The target is a YozE family protein from Geobacillus.

Target sequence: MARSFYRYLLRFRHGCEEDPIVRFANGAYDDHSFPKGSADYEELSGYLEVHSDYLESMVLFDELWEQFLHEA

Starting antibody Fv, with its heavy chain (HC) and light chain (LC) each numbered sequentially: VH: EVQLQQSGAELVKPGSSVKISCKTSGDTFSIYAINWVKQSHGKSLEWIGNIFTDFGLTRYNQKFKGKATLTVDKSSSTAYIQLNSLTSEDSAVYYCARDDNVDDDGVIQALAYWGQGTTLTVSS VL: DIVMTQSPASLSASVGDTVTITCRASEFIKNELTWYQQKQGGSPQLLVYAASKLADAVPSRFSGSGSGTQFSLKINRLQPEDFGTYYCQHDYKSTNAFGGGTKLEIK

A model of the two together, with the target as the first chain:
Amino acid sequence: MARSFYRYLLRFRHGCEEDPIVRFANGAYDDHSFPKGSADYEELSGYLEVHSDYLESMVLFDELWEQFLHEA
Amino acid sequence: EVQLQQSGAELVKPGSSVKISCKTSGDTFSIYAINWVKQSHGKSLEWIGNIFTDFGLTRYNQKFKGKATLTVDKSSSTAYIQLNSLTSEDSAVYYCARDDNVDDDGVIQALAYWGQGTTLTVSS
Amino acid sequence: DIVMTQSPASLSASVGDTVTITCRASEFIKNELTWYQQKQGGSPQLLVYAASKLADAVPSRFSGSGSGTQFSLKINRLQPEDFGTYYCQHDYKSTNAFGGGTKLEIK
């Protein structure tokens, strides 16, 4: 049912900001330019490599992306 | 329909430990956090902490660090709270609760689903 | 830590009345304020999230308002089933706390 990575990611917003997943989720929520409807890995990874101060590493994104695919 | 079923009431002695379970059913597709809430008799609700069922990441209210340990068993969709070194101040009803889906505006419904509560009585 | 202060602590009202319960946060929490109802013998139930959005199946006589630090829950035309205790909760970023509760009793 959650067909965009953005909606999947937002489920992690509530928690401790010391956790990089929580920081990623809250950062994406506050980022007005985030590609919210996307389910395209190349679009999301390209965006995050350039436009995100809130993502600790692309490894974290890749791990969450794998979970998103398996939950879909 | 999402349901949270908690383990039954516990009567225990001071100094012991107890583990309360919270099994979820009805929607196994979504990633979610299981929250734990304490309600002492005649008192307000206290948030203990939460745990994400997929990654096992935990968050604790500072007041409950060292008292409570949150875990999950992903294969059985069950979350647990373990309470250690019990005293009479730990006597309370303990609830598990889960958030829900992101709505159309990108807002998570807060604790949309609650278990029935587990009464813990600590007495000599 | 962000402290949530509810008022009043208790309130007596009659069926058909309109009541307002308030919740104040000690720090800015945007609109991340949630209201719950707990009837005697039951678990809390979600009423309002994001300060003003009604949860599913909640009657439209309930309404939430506010942002920042000041929030209200209004109940129009009280029904017998509305008596119980009401709690606010914030979940703003990495912190989480409930208010002290407001017990709504039949007059």

All structures and binding effects described here were predicted by computation rather than measured in a laboratory.

## Step 1: HC 54 and 108

HC D54→T + HC I108→P left predicted binding about the same. Neither the starting design nor this variant settled into a reliable pose, so there were no contacts to interpret. The starting design remained the parent.

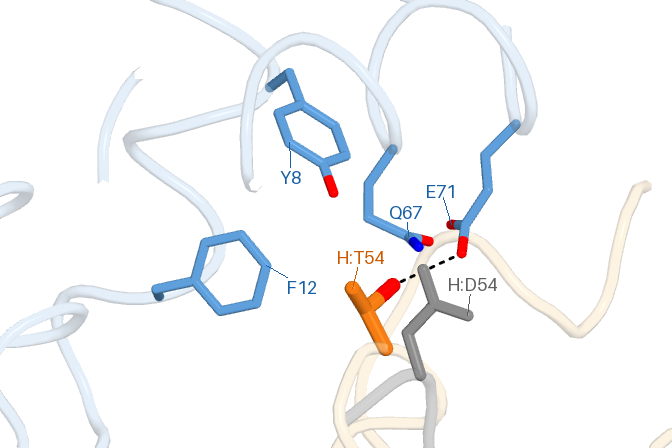
HC D54→T near target Y8, F12, Q67 and E71, with the old side chain gray, the new one orange and target residues blue. The close-ups each come from a single predicted structure, whose polar contacts are dashed; the description keeps to bonds found in a majority of the models.

## Step 2: HC 55 and 57

With HC F55→S + HC L57→F, predicted binding was weaker. The pair removed one aromatic ring from CDR-H2 and added another, but the pose stayed too uncertain to explain the loss.

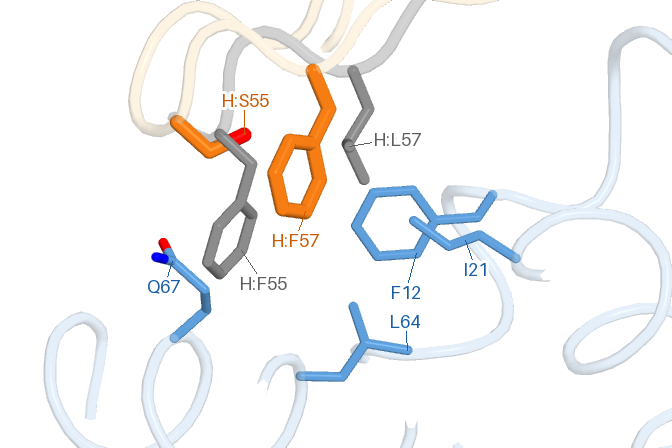
HC F55→S + HC L57→F near target F12, I21, L64 and Q67, with the old binder overlaid on the new pose.

## Step 3: HC 50 and LC 32

HC N50→H + LC E32→T weakened predicted binding. A ring replaced an amide in CDR-H2 and CDR-L1 lost a negative charge, again without a dependable pose.

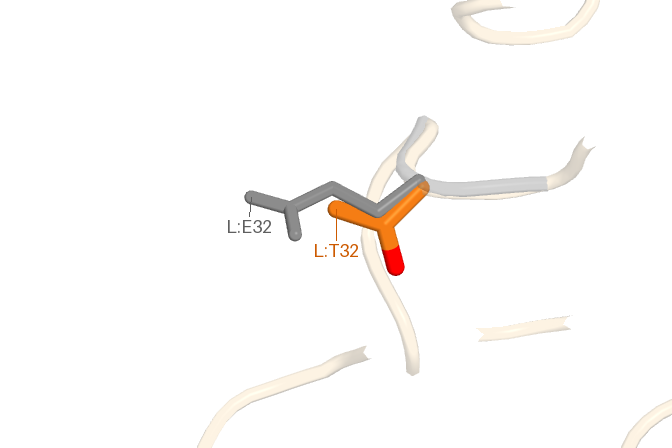
LC E32→T, with the old binder overlaid on the new pose and no target residue close enough to draw.

## Step 4: HC 52, 54 and 55

After HC F52→W + HC D54→G + HC F55→I, the modelled interface deteriorated. This reshaping of CDR-H2 left the pose unresolved, and the cause was unclear.

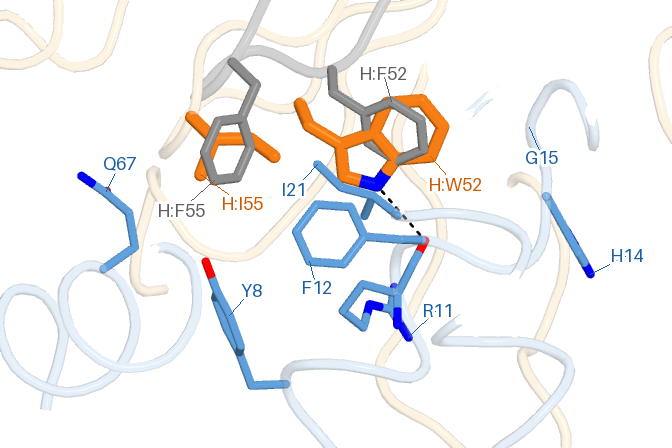
HC F55→I and HC F52→W near target Y8, R11, F12, H14, G15, I21 and Q67.

## Step 5: HC 31

HC I31→T made predicted binding much stronger. A credible pose emerged, with this CDR-H1 threonine resting against the target's helical Y8 and F12. Threonine is branched like isoleucine but smaller and carries a hydroxyl, which may have suited the space beside these rings. This design became the parent.

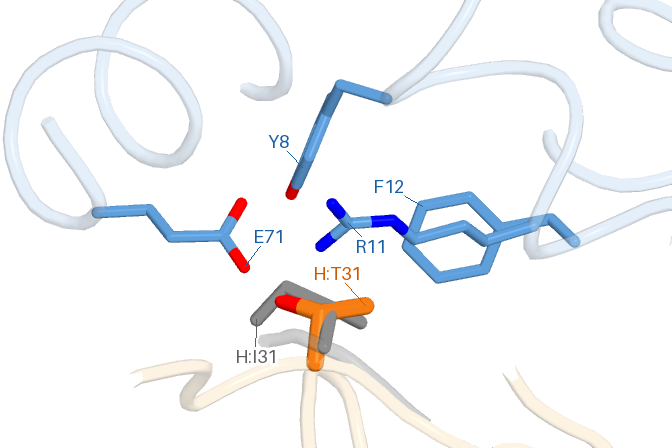
HC I31→T near target Y8, R11, F12 and E71.

## Step 6: HC 29 and 101

The modelled interface improved with HC F29→L + HC N101→D. In CDR-H1, leucine kept the phenylalanine's packing against target R11. In CDR-H3, the asparagine had lacked a stable contact, whereas aspartate formed salt bridges with target R7 and R11, one helical turn apart. Charge pairing plausibly helped, though neither substitution was tested alone. Both were carried forward.

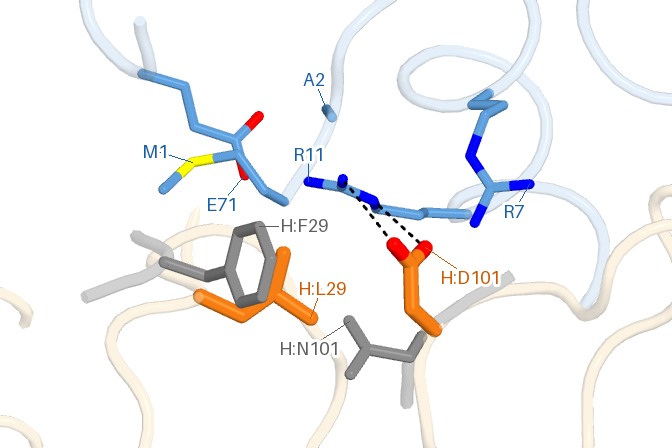
HC N101→D and HC F29→L near target M1, A2, R7, R11 and E71.

## Step 7: HC 58, HC 101 and LC 32

HC T58→S + HC D101→W + LC E32→Y gave much weaker predicted binding. HC W101 lay against target R11 but could form neither salt bridge, and LC Y32 lost the glutamate's bridge to target R13. HC V102 also lost contacts with target R7 and L10, while HC 58 stayed marginal. Removing two acids facing arginines was probably costly, and the parent was kept.

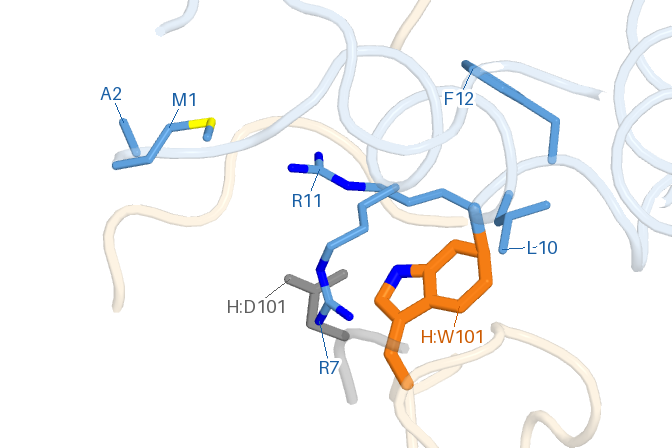
HC D101→W near target M1, A2, R7, L10, R11 and F12.

## Step 8: HC 30, 54 and 107

Predicted binding grew stronger with HC S30→T + HC D54→T + HC V107→G. Serine had only grazed target E71, but HC T30 hydrogen-bonded to it through both side chain and backbone. HC T54 retained packing on target F12 and Q67, though not the aspartate's hydrogen bond to Q67. HC G107 traded valine's faint contact with target Y29 for a backbone hydrogen bond to target H14.

HC T31 also gained hydrogen bonds to target Y8 and E71. Together the new bonds may have outweighed the losses, which included HC D101's bridge to target R7. All three substitutions entered the parent.

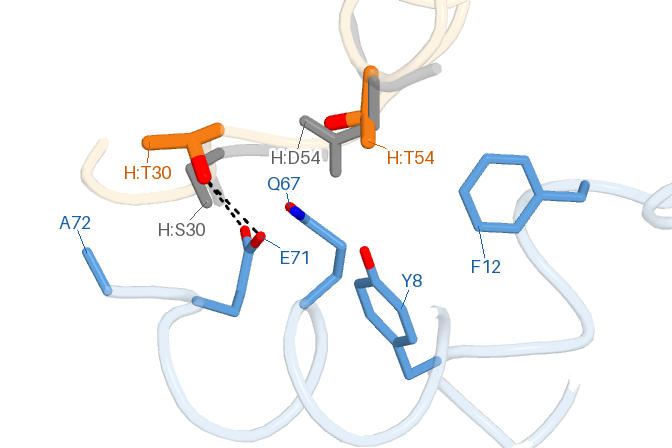
HC D54→T and HC S30→T near target Y8, F12, Q67, E71 and A72.

## Step 9: HC 52 and 56

HC F52→I + HC G56→D barely changed predicted binding. The phenylalanine had spanned target F12, H14 and G15, while the smaller isoleucine reached only F12. HC 56 made no lasting contact before or after. The parent stayed.

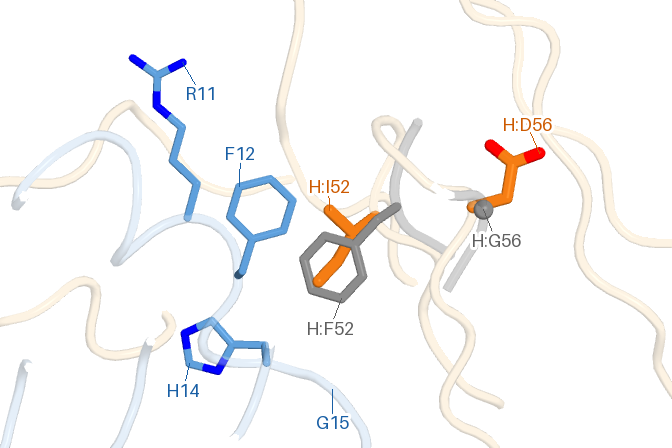
HC F52→I and HC G56→D near target R11, F12, H14 and G15.

## Step 10: HC 52 and 99

The modelled interface held level with HC F52→I + HC D99→Q. Isoleucine again kept only target F12, and glutamine brushed target H14, where aspartate had no regular contact. HC T31 lost hydrogen bonds without evident cost. Neither substitution was retained.

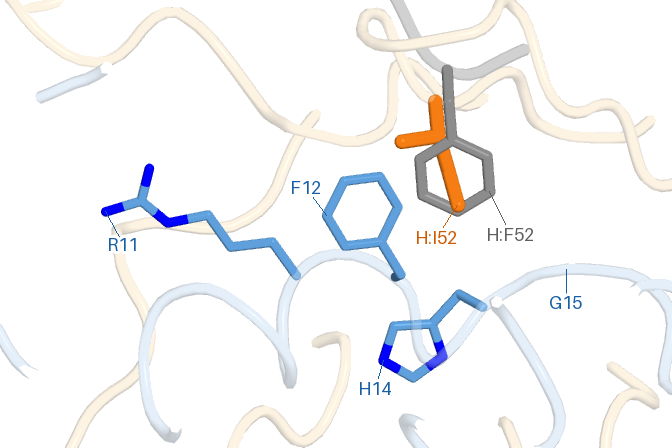
HC F52→I near target R11, F12, H14 and G15.

## Step 11: HC 52, 99 and 111

HC F52→I + HC D99→Q + HC L111→M left predicted binding essentially unchanged. HC Q99 now packed against target H14, perhaps offsetting the lost ring at HC 52. Methionine, like leucine, found no steady partner. The parent stood.

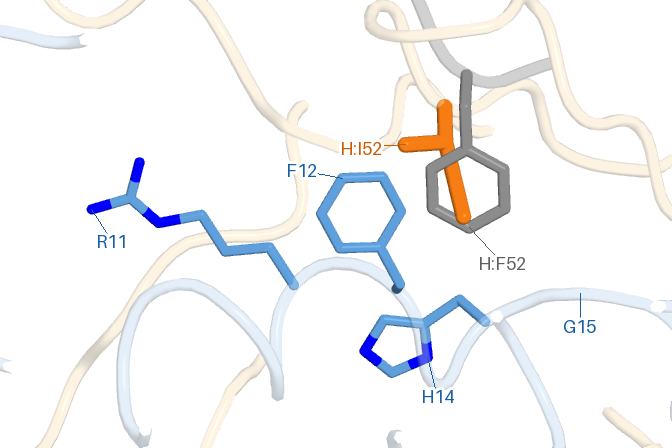
HC F52→I beside target R11, F12, H14 and G15.

## Step 12: HC 109

With HC Q109→L, predicted binding was similar to the parent's. Glutamine had skimmed target H14, whereas leucine packed against it and added a backbone hydrogen bond. The extra contact brought no clear benefit and was not carried forward.

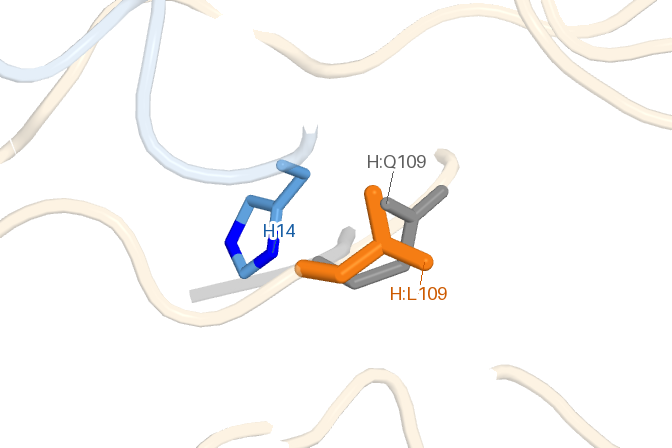
HC Q109→L near target H14.

## Step 13: HC 52

HC F52→I alone made little difference to the modelled interface. Contact with target H14 and G15 disappeared while packing on target F12 persisted, suggesting that a hydrophobic side chain reaching F12 was enough. The parent kept its phenylalanine.

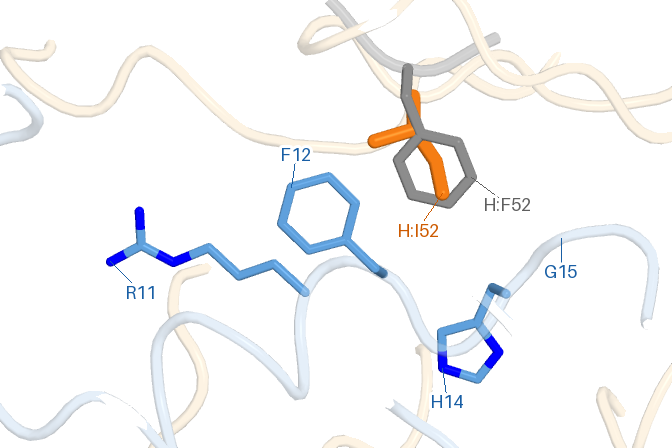
HC F52→I with target R11, F12, H14 and G15.

## Step 14: HC 31

HC T31→S led to weaker predicted binding. Serine preserved the hydroxyl's hydrogen bond to target Y8, but lost packing on target R11 and F12 and the side-chain bond to target E71. Threonine's methyl group probably filled space and oriented the hydroxyl, so threonine stayed.

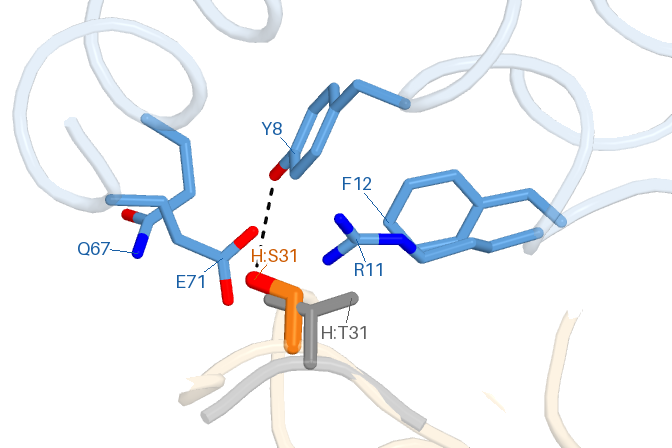
HC T31→S near target Y8, R11, F12, Q67 and E71.

## Step 15: HC 50

The modelled interface deteriorated sharply with HC N50→W. Asparagine had hydrogen-bonded to the backbone of target H14. Tryptophan instead pressed against target H14 and G15, and HC F52 lost contact with both. A bulky ring seemed a poor substitute for a small polar partner at this loop, and it was dropped.

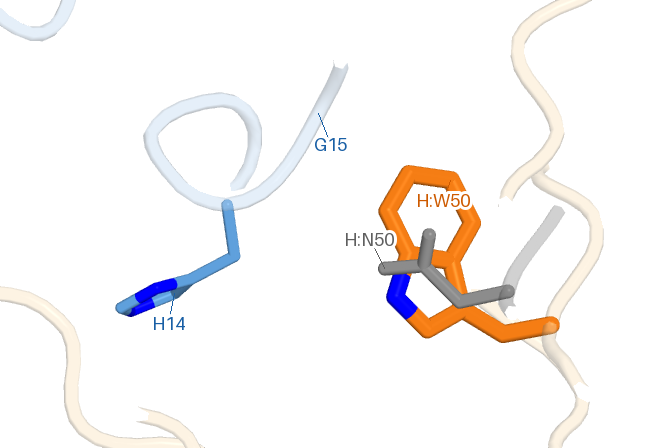
HC N50→W near target H14 and G15.

## Step 16: HC 31 and 108

HC T31→I + HC I108→P made predicted binding far weaker. Isoleucine still touched target Y8, F12 and E71, but all of threonine's hydrogen bonds vanished. HC 108 remained peripheral. Given step 5, the reversal at HC 31 was the likelier cause, although proline may have contributed. The parent was retained.

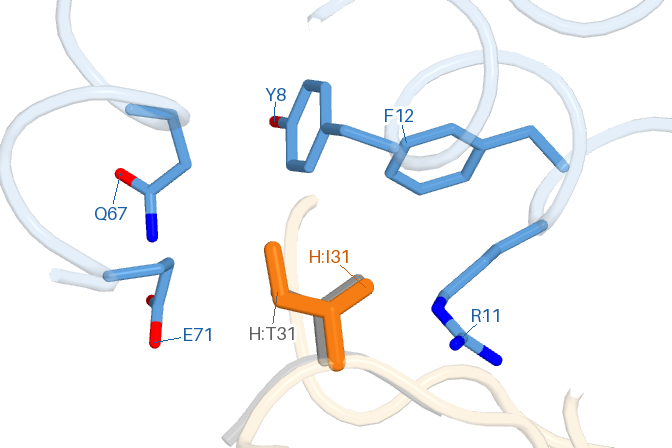
HC T31→I near target Y8, R11, F12, Q67 and E71.

## Step 17: HC 57 and 102

Predicted binding was much weaker with HC L57→R + HC V102→I. Arginine gained a salt bridge to target D19 but gave up leucine's packing on target I21. Isoleucine lost valine's backbone hydrogen bond to target R7 and its packing on target L10 and R11. The new bridge apparently could not compensate, though the two effects were not separated.

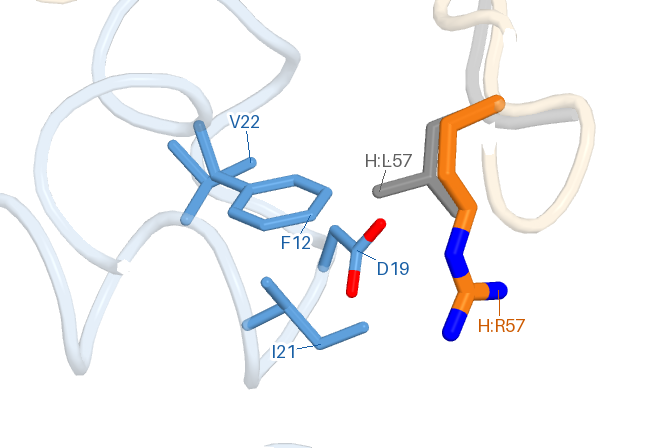
HC L57→R near target F12, D19, I21 and V22.

## What the target wants

The best design came from step 8 and carried HC F29→L + HC S30→T + HC I31→T + HC D54→T + HC N101→D + HC V107→G. Its pose was confidently modelled, and its predicted binding was far stronger than the start's.

Final sequences: VH: EVQLQQSGAELVKPGSSVKISCKTSGDTLTTYAINWVKQSHGKSLEWIGNIFTTFGLTRYNQKFKGKATLTVDKSSSTAYIQLNSLTSEDSAVYYCARDDDVDDDGGIQALAYWGQGTTLTVSS VL: DIVMTQSPASLSASVGDTVTITCRASEFIKNELTWYQQKQGGSPQLLVYAASKLADAVPSRFSGSGSGTQFSLKINRLQPEDFGTYYCQHDYKSTNAFGGGTKLEIK

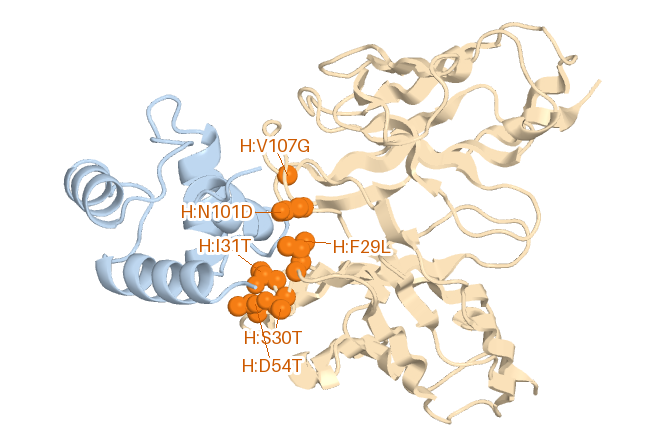
The whole final complex, with the target pale blue, the binder pale orange and side chains differing from the start as orange spheres.

The predictions most clearly favor threonine at HC 31, packing against target Y8, R11 and F12 while hydrogen-bonding to Y8 and E71. HC T30 adds further bonds to target E71. Acids at HC 101, HC 104 and LC 32 pair with target R11, R7 and R13, respectively.

Hydrophobic contact comes from phenylalanine or isoleucine at HC 52, supported by HC T54, F55 and L57 across target F12, I21, L64 and Q67, and from HC V102 against target L10 and R11. The target's H14–G15 loop takes hydrogen bonds from HC N50, HC R59, the HC G107 backbone, LC D91 and LC S94.

The predictions disfavor serine or isoleucine at HC 31 and bulk at HC 50. Less certainly, since these changes came in groups, they argue against replacing the acids with aromatics or disturbing the packing at HC 57 and 102.